Designing a small helical binder for a CheY-like receiver domain

The target is a CheY chemotaxis protein, or CheY-like receiver domain, from an unclassified Pseudomonas.

Target sequence: MHSLNVLIIEEHPAQVLHLHQALNACGVFNVRVAEGVTALAQALKGGWAPDIALVDSRCDRTLVGALLEYPPQMSLIVRGEGRASPLELKARKEGIRVLGTLPLQPATRPLHAMLEHYRQTTPRAPKG

Starting binder sequence: SMREELIRFLRRLIASDIDPSMRQLFEVVLRYVEERDVSDEEAARLIEAVKEYIPGYPKARGQ

Here is the predicted structure of the unmutated complex.
Amino acid sequence: MHSLNVLIIEEHPAQVLHLHQALNACGVFNVRVAEGVTALAQALKGGWAPDIALVDSRCDRTLVGALLEYPPQMSLIVRGEGRASPLELKARKEGIRVLGTLPLQPATRPLHAMLEHYRQTTPRAPKG
Amino acid sequence: SMREELIRFLRRLIASDIDPSMRQLFEVVLRYVEERDVSDEEAARLIEAVKEYIPGYPKARGQ
Repeated sequence: MHSLNVLIIEEHPAQVLHLHQALNACGVFNVRVAEGVTALAQALKGGWAPDIALVDSRCDRTLVGALLEYPPQMSLIVRGEGRASPLELKARKEGIRVLGTLPLQPATRPLHAMLEHYRQTTPRAPKG
Repeated sequence: SMREELIRFLRRLIASDIDPSMRQLFEVVLRYVEERDVSDEEAARLIEAVKEYIPGYPKARGQ
């Protein structure tokens, strides 16, 4: 099912374009982008709730902090580092599930596998 | 410059009859480029990335 709501948290636009394309290739079309705190507030307006946030581990701490105050049903995929980042540690402390880590420019297949892991391990509520 | 070419390219795309989600993505890129002193190397990479994203637009090796 491609009803997943995915939020891209990324400050660098080439990465935004790459990630959006990779998500579309995985069959995810409900994609929003936040490159800063203002864009994050806009993306979350109107009751749109992300299932997954795909987060650059190098993003500004203010943007990350604002993201992590969002409802706890959101899961994270962390990009960039193969080690526990401050983002990953803080998310786990807040009770937010971290699905795993991907490279900054993930290939479609590893991204798809992570999304499928989410679907297999996360109870689905009816969306309408 | 490549920066000026990128800005011109993005503005044409945003003004065209494209899907609203694509317009939002190109607006993200445009804001980034307009707010920063983007090098010609980064601008060239962004031009290429934008072209790869646009389904149905001609690509250099697709024509």

Everything said here about structure and binding comes from computational prediction, not from measurement.

The first variant puts tyrosine in place of Leu25 and valine in place of Ala49 in the binder. Its predicted binding falls far behind that of the parent, the best design so far. In the parent, Leu25 on the second helix rests against the target's Leu17 and His20, while Ala49 on the third helix just grazes Leu17. The variant cannot be placed reliably on the target. Both new side chains are larger, so crowding near Leu17 is plausible, but their effects cannot be separated here.

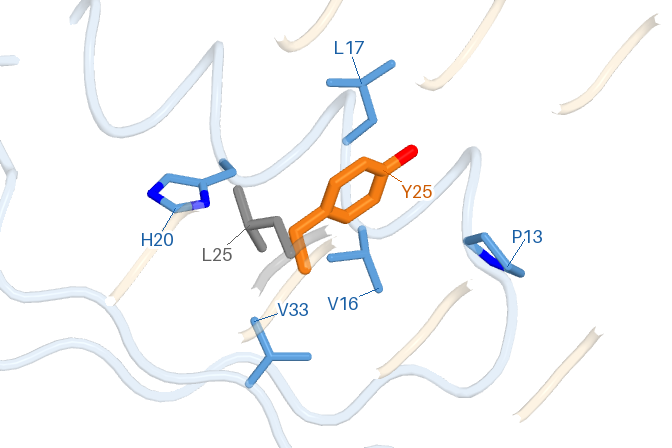
Tyrosine in place of binder Leu25 near target Val16, Leu17 and His20, with the old side chain gray, the new one orange and target residues blue. Here and below, any dashes link polar atoms that lie close in one sampled model; only those that persist from model to model count as bonds in the text.

The next variant has tyrosine in place of Arg31 and methionine in place of Leu46. According to the model, the pair probably lowers affinity sharply, and no dependable complex emerges. The parent's Arg31 forms a salt bridge with the target's Glu35, which a neutral tyrosine cannot do. Its Leu46 covers the target's Pro13 and Ala14, a nonpolar patch that the more flexible methionine may fit less well. Either loss could be responsible.

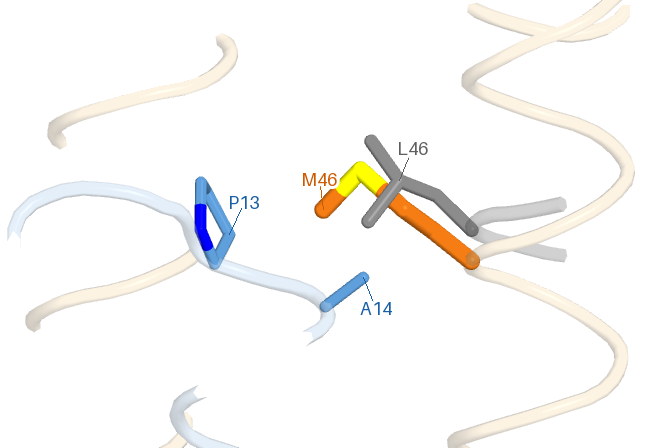
Methionine in place of binder Leu46, with target Pro13 and Ala14.

With arginine in place of Glu52, the predicted verdict on binding is no real change, and the parent is kept. Glu52 hydrogen-bonds to the target's Gln21 through its backbone, whereas Arg52 makes no lasting contact. Since even a reversal of charge is tolerated, this side chain seems to contribute little.

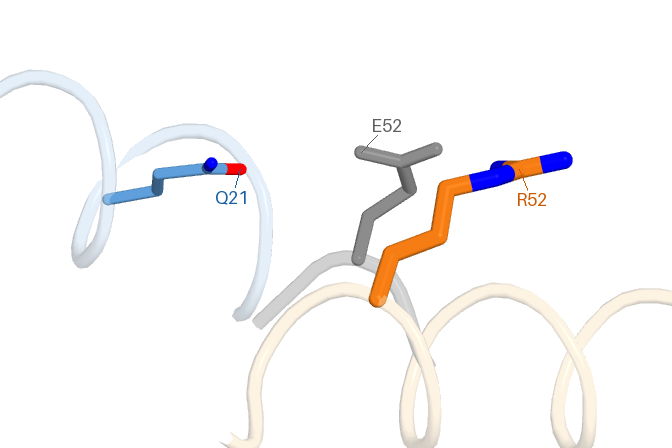
Arginine in place of binder Glu52, with target Gln21.

If the binder acquires proline in place of Val50, the complex is expected to be much less stable. Val50 only brushes the target's Leu17, yet the variant has no trustworthy binding position. The likely cause lies within the binder. Proline lacks the amide hydrogen needed for helical hydrogen bonding, and here it may distort the third helix, which presents several contact residues.

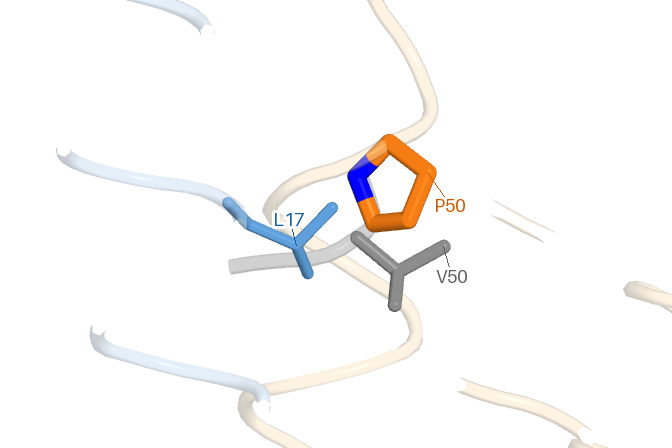
Proline in place of binder Val50, with target Leu17.

Modelled next are phenylalanine in place of Leu25 and glutamine in place of Tyr32, and together they appear to impair binding severely. The parent's Tyr32 lies against the target's Pro13, a common pairing of an aromatic ring with proline. Glutamine gives up that ring, while phenylalanine adds bulk where Leu25 meets the target's Leu17 and His20. The arrangement of the complex becomes uncertain, and neither change can be blamed alone.

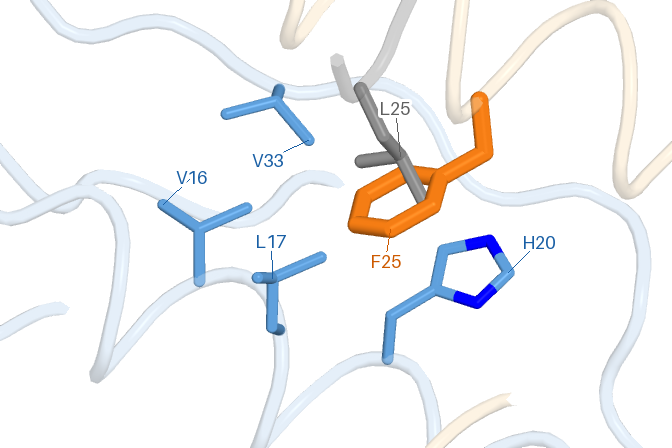
Phenylalanine in place of binder Leu25, with target Val16, Leu17, His20 and Val33.

A variant with phenylalanine in place of Val28 and alanine in place of Ile47 trails the parent in predicted binding. Val28 touches the target's Glu35, and Phe28 extends this contact to His12, Pro13 and Val16. Position 47 has no regular contact with the target in either form. Touching more residues is evidently no guarantee of a better design. The ring may fit awkwardly, or the smaller alanine may weaken the binder's own packing.

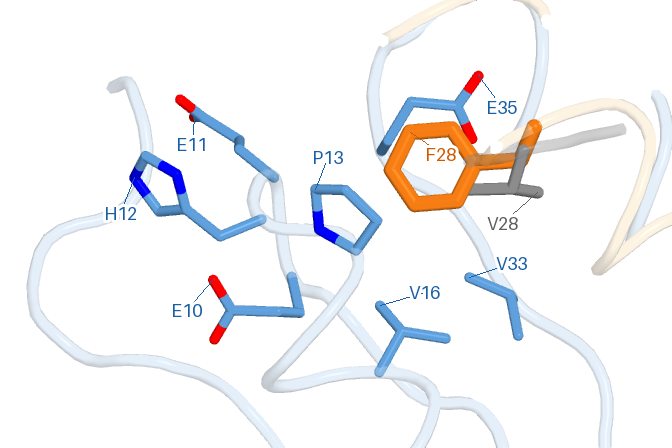
Phenylalanine in place of binder Val28, with nearby target residues including His12, Pro13, Val16 and Glu35.

Tyrosine in place of Leu25 now appears alone, and the model suggests that it greatly lowers affinity. Leucine's fit against the target's Leu17 and His20 gives way to a complex with no well-defined geometry. This change is therefore enough to produce a loss like that of the first variant, although that does not show Val49 to be harmless. A rigid aromatic ring seems ill suited to the space that leucine fills.

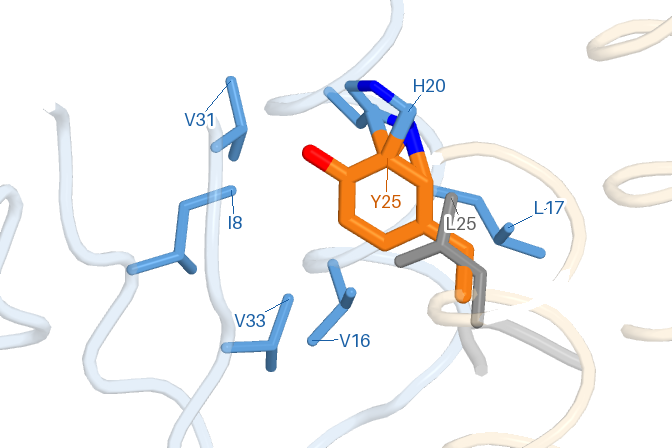
Tyrosine in place of binder Leu25, with surrounding target residues including Val16, Leu17, His20 and Val31.

For alanine in place of the binder's Val33 together with lysine in place of Tyr53, the computed verdict is a large improvement. Tyr53 lies along the target's Leu17, His20 and Gln21 and hydrogen-bonds to His20 and Asn24. Lys53 gives up the Leu17 contact but hydrogen-bonds to all three of His20, Gln21 and Asn24, as suits a flexible chain ending in an amino group. Elsewhere, the binder's Ser21 gains hydrogen bonds to the target's His20 and Val31 backbone, and its Gln24 gains one to the target's Val33 backbone. Binder position 33 stays out of the interface. Lysine is the more visible explanation, but the gain belongs to the pair, and both changes pass into the new parent.

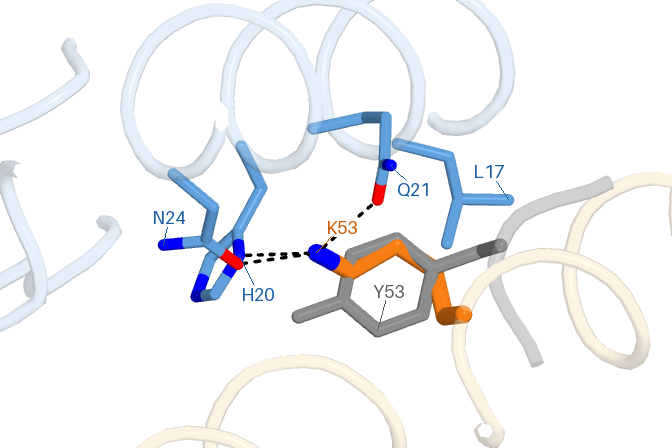
Lysine in place of binder Tyr53, with target Leu17, His20, Gln21 and Asn24.

Given asparagine in place of Leu46 and phenylalanine in place of Glu52, the binder is predicted to form a far less stable complex. In this parent, Leu46 still covers the target's Pro13 and Ala14, and Glu52 hardly reaches Gln21. The variant finds no convincing position. A short polar side chain against a nonpolar patch is the natural suspect, particularly as position 52 accepted arginine earlier, but phenylalanine is not tested separately.

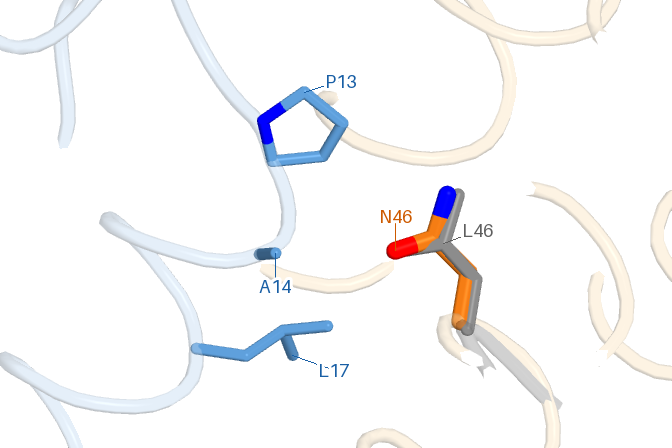
Asparagine in place of binder Leu46, with target Pro13, Ala14 and Leu17.

The change modelled in the next case is valine in place of Pro55, and it appears to enhance binding. Neither residue keeps contact with the target, so the effect is presumably indirect. The binder's Lys53 now also lies against the target's Leu17, and its Tyr57 meets the target's Asn24 and Phe29, while Ser21 loses both hydrogen bonds. Removing a proline may let the third helix continue more regularly and bring its far end onto the target. Val55 joins Ala33 and Lys53 in the parent.

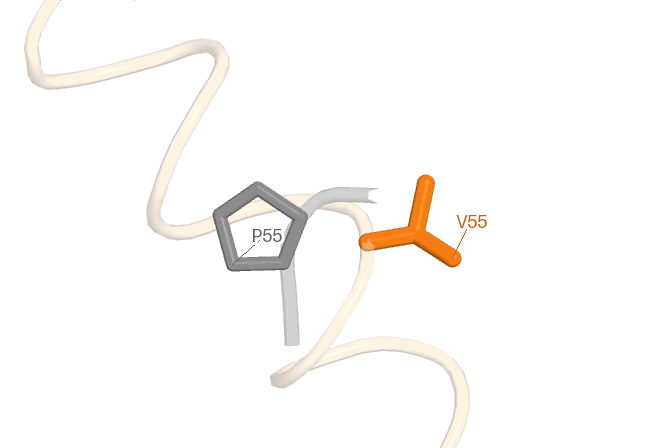
Valine in place of binder Pro55, with no target residue close enough to be drawn.

Computed binding for a variant with tyrosine in place of Leu25 and glutamate in place of Lys53 is far below the parent's. Leu25 here touches the target's Val16, Leu17 and His20. Tyr25 loses Leu17, reaching instead the target's Val33 and hydrogen-bonding to its Val31 backbone. Glu53 keeps hydrogen bonds to His20 and Gln21 but loses the one to Asn24. The binder's Gln24 gains a bond to the Val31 backbone, but Val50 leaves Leu17, and Tyr57 leaves Asn24 and Phe29. The new hydrogen bonds apparently do not repay these losses, whichever change causes them.

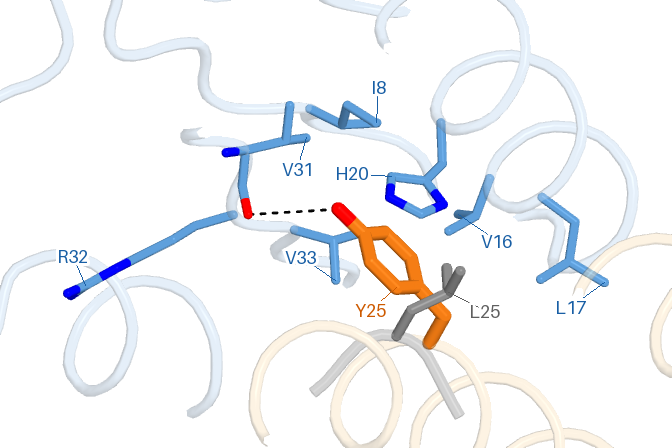
Tyrosine in place of binder Leu25, with target residues including Val16, Leu17, His20, Val31 and Val33.

By the model's account, phenylalanine in place of Lys53 probably reduces affinity. The ring touches the same target residues as lysine does, Leu17, His20 and Gln21, but it cannot make the hydrogen bonds to His20, Gln21 and Asn24. With the other contacts preserved, this comparison suggests that the polar tip of lysine matters in its own right.

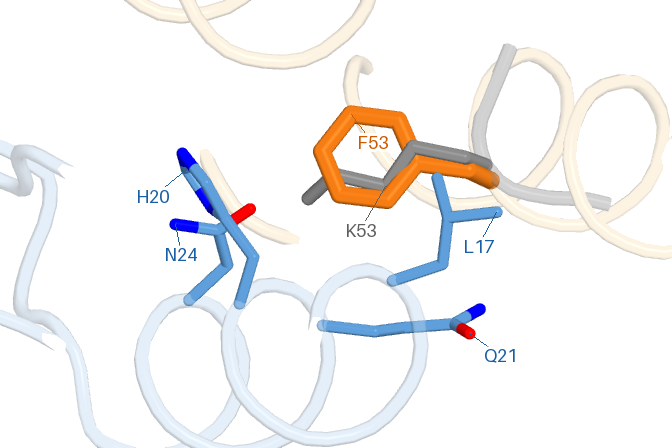
Phenylalanine in place of binder Lys53, with target Leu17, His20, Gln21 and Asn24.

With threonine in place of Val28 and isoleucine in place of Arg61, the prediction is that binding worsens. Threonine is shaped much like valine and keeps its contacts with the target's Val33 and Glu35. Arg61 lies against the target's Phe29, but Ile61 does not, and the binder's Ala60 loses the target's Asn24. Ser21 recovers its two hydrogen bonds. The lost contacts point toward the end of the third helix, though a cost from the more polar threonine cannot be excluded.

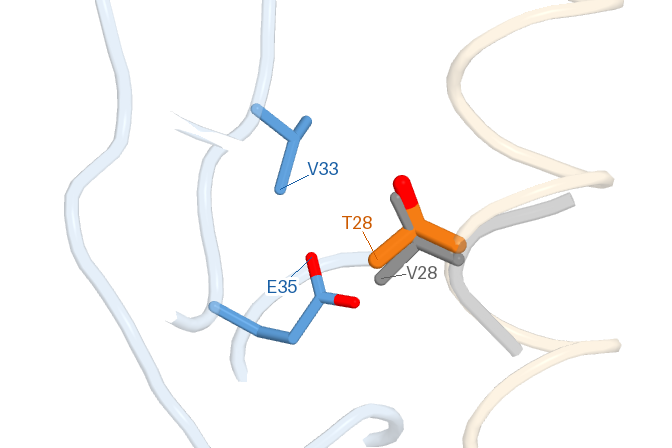
Threonine in place of binder Val28, with target Val33 and Glu35.

Should the binder take tryptophan in place of Leu25, the predicted complex is much less stable. The parent's contacts with the target's Val16, Leu17 and His20 are replaced by no reliable arrangement at all. Every variant carrying phenylalanine, tyrosine or tryptophan here has fared far worse than its parent, which suggests a site sized for a compact aliphatic side chain.

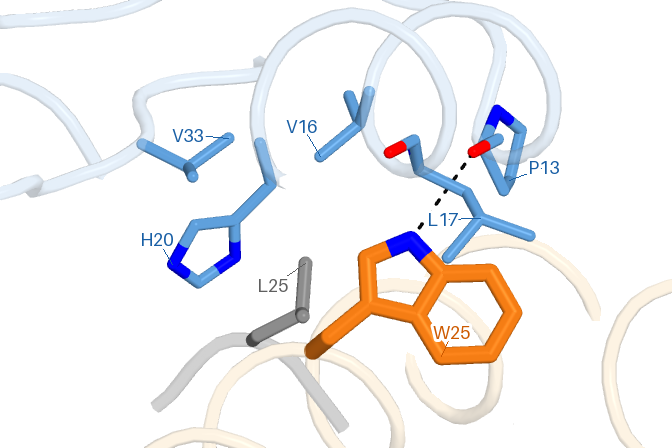
Tryptophan in place of binder Leu25, with target Pro13, Val16, Leu17, His20 and Val33.

Leucine in place of Ala60 is modelled next, and it appears to weaken binding. Ala60 sits against the target's Asn24 and Phe29, whereas the larger leucine holds no contact with the target. Alanine's single methyl group probably allows a close approach that leucine prevents. The hydrogen bonds from the binder's Ser21 return, again without rescuing the design.

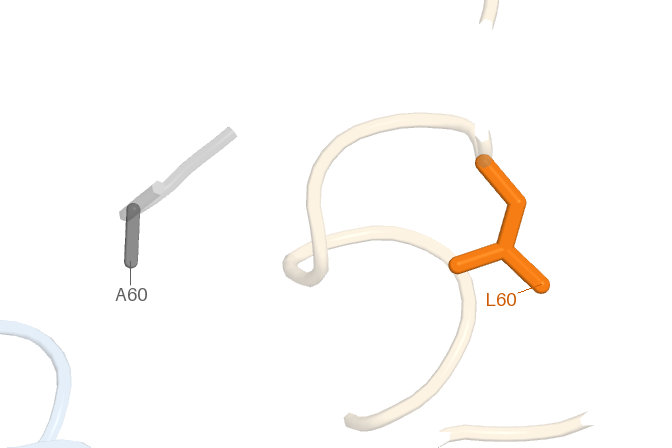
Leucine in place of binder Ala60, with the old binder laid onto the new pose and no target residue close enough to be drawn.

A variant carrying glutamate in place of Gln24 and tryptophan in place of Ala49 lags far behind the parent in modelled binding, and its placement is unresolved. The parent's Gln24 touches the target's Val33 and hydrogen-bonds to the backbone of that strand residue. Glutamate has a similar shape but is charged and lacks the amide's donor hydrogens. Ala49 now rests on the target's Leu17, where tryptophan may be too bulky. Either change could account for the result.

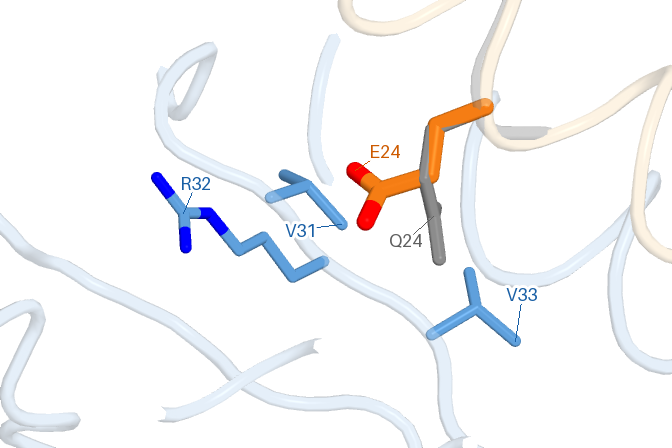
Glutamate in place of binder Gln24, with the variant laid onto the parent's pose beside target Val31, Arg32 and Val33.

The model indicates that phenylalanine in place of Lys53, combined with lysine in place of Arg61, probably lowers affinity a great deal. Phe53 again keeps its packing but forfeits all the hydrogen bonds of Lys53. Lys61 fails to hold the target's Phe29, and the binder's Ala60 loses both Asn24 and Phe29. The drop exceeds that for Phe53 alone, so positive charge at position 61 seems insufficient. Arginine's flat guanidinium group may suit the aromatic ring better.

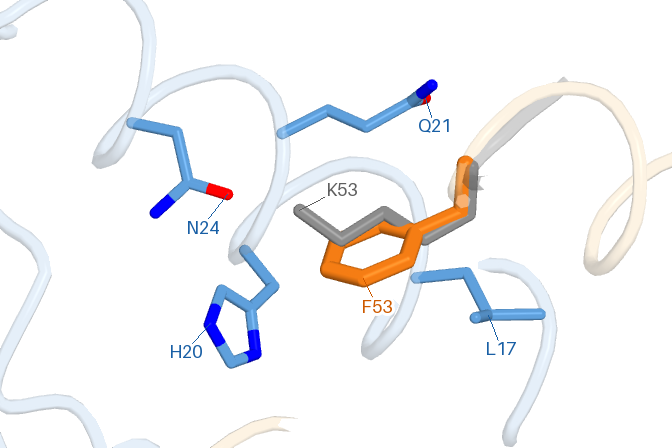
Phenylalanine in place of binder Lys53, with target Leu17, His20, Gln21 and Asn24.

For glutamate in place of Arg61, the modelled verdict is weaker binding. Glu61 loses the target's Phe29, and the binder's Ala60 again leaves Asn24 and Phe29. The binder's Pro58 touches Phe29 instead and Ser21 regains its hydrogen bonds, but these do not compensate. As a single change, this supports the inference that Arg61 helps seat the end of the third helix.

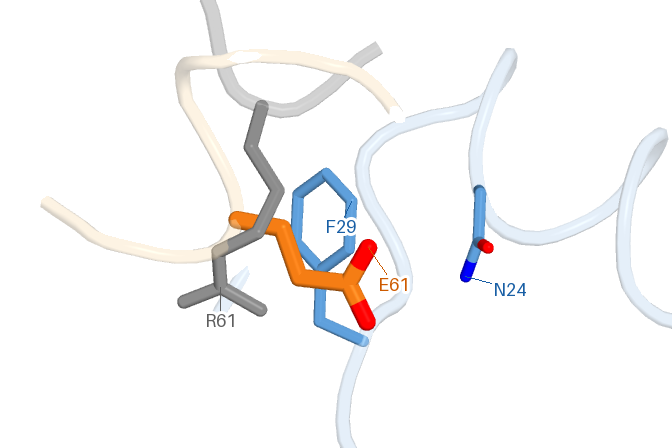
Glutamate in place of binder Arg61, with target Asn24 and Phe29.

The best design overall carries alanine in place of Val33, lysine in place of Tyr53 and valine in place of Pro55. It is predicted to bind far better than the starting design, with a confidently modelled interface.

Final binder sequence: SMREELIRFLRRLIASDIDPSMRQLFEVVLRYAEERDVSDEEAARLIEAVKEKIVGYPKARGQ

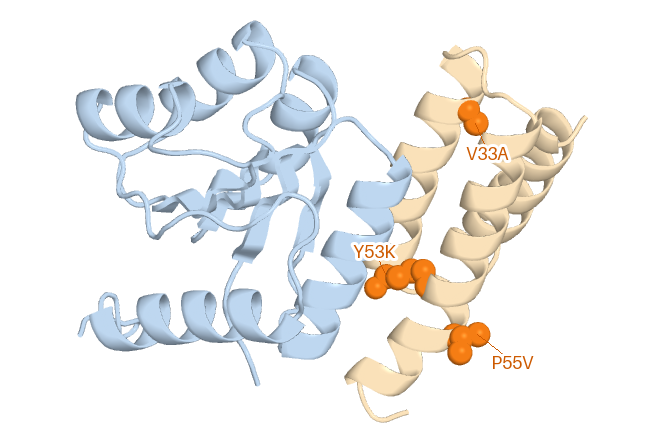
The final complex, with the target pale blue, the binder pale orange and the side chains that differ from the start as orange spheres.

For this target, the predictions favor a binder whose second and third helices enclose the target's Leu17 with compact nonpolar side chains: Leu25, Val29, Ala49 and Val50. The binder's Tyr32 and Leu46 cover the nonpolar patch at the target's Pro13 and Ala14. Alongside, binder Gln24 bonds to the backbone of target Val33, Val28 touches that residue and Glu35, and Arg31 pairs with Glu35. Most of these preferences rest on contacts or paired changes, so they are tentative.

Single changes give firmer support for leucine at binder position 25, for lysine at 53 to hydrogen-bond with the target's His20, Gln21 and Asn24, and for a small Ala60 and a long Arg61, which join Tyr57 around the target's Phe29. The predictions argue against aromatic rings at position 25, a purely nonpolar ring at 53, extra bulk at 60, replacing the arginine at 61, and proline at 50 or 55 in the third helix.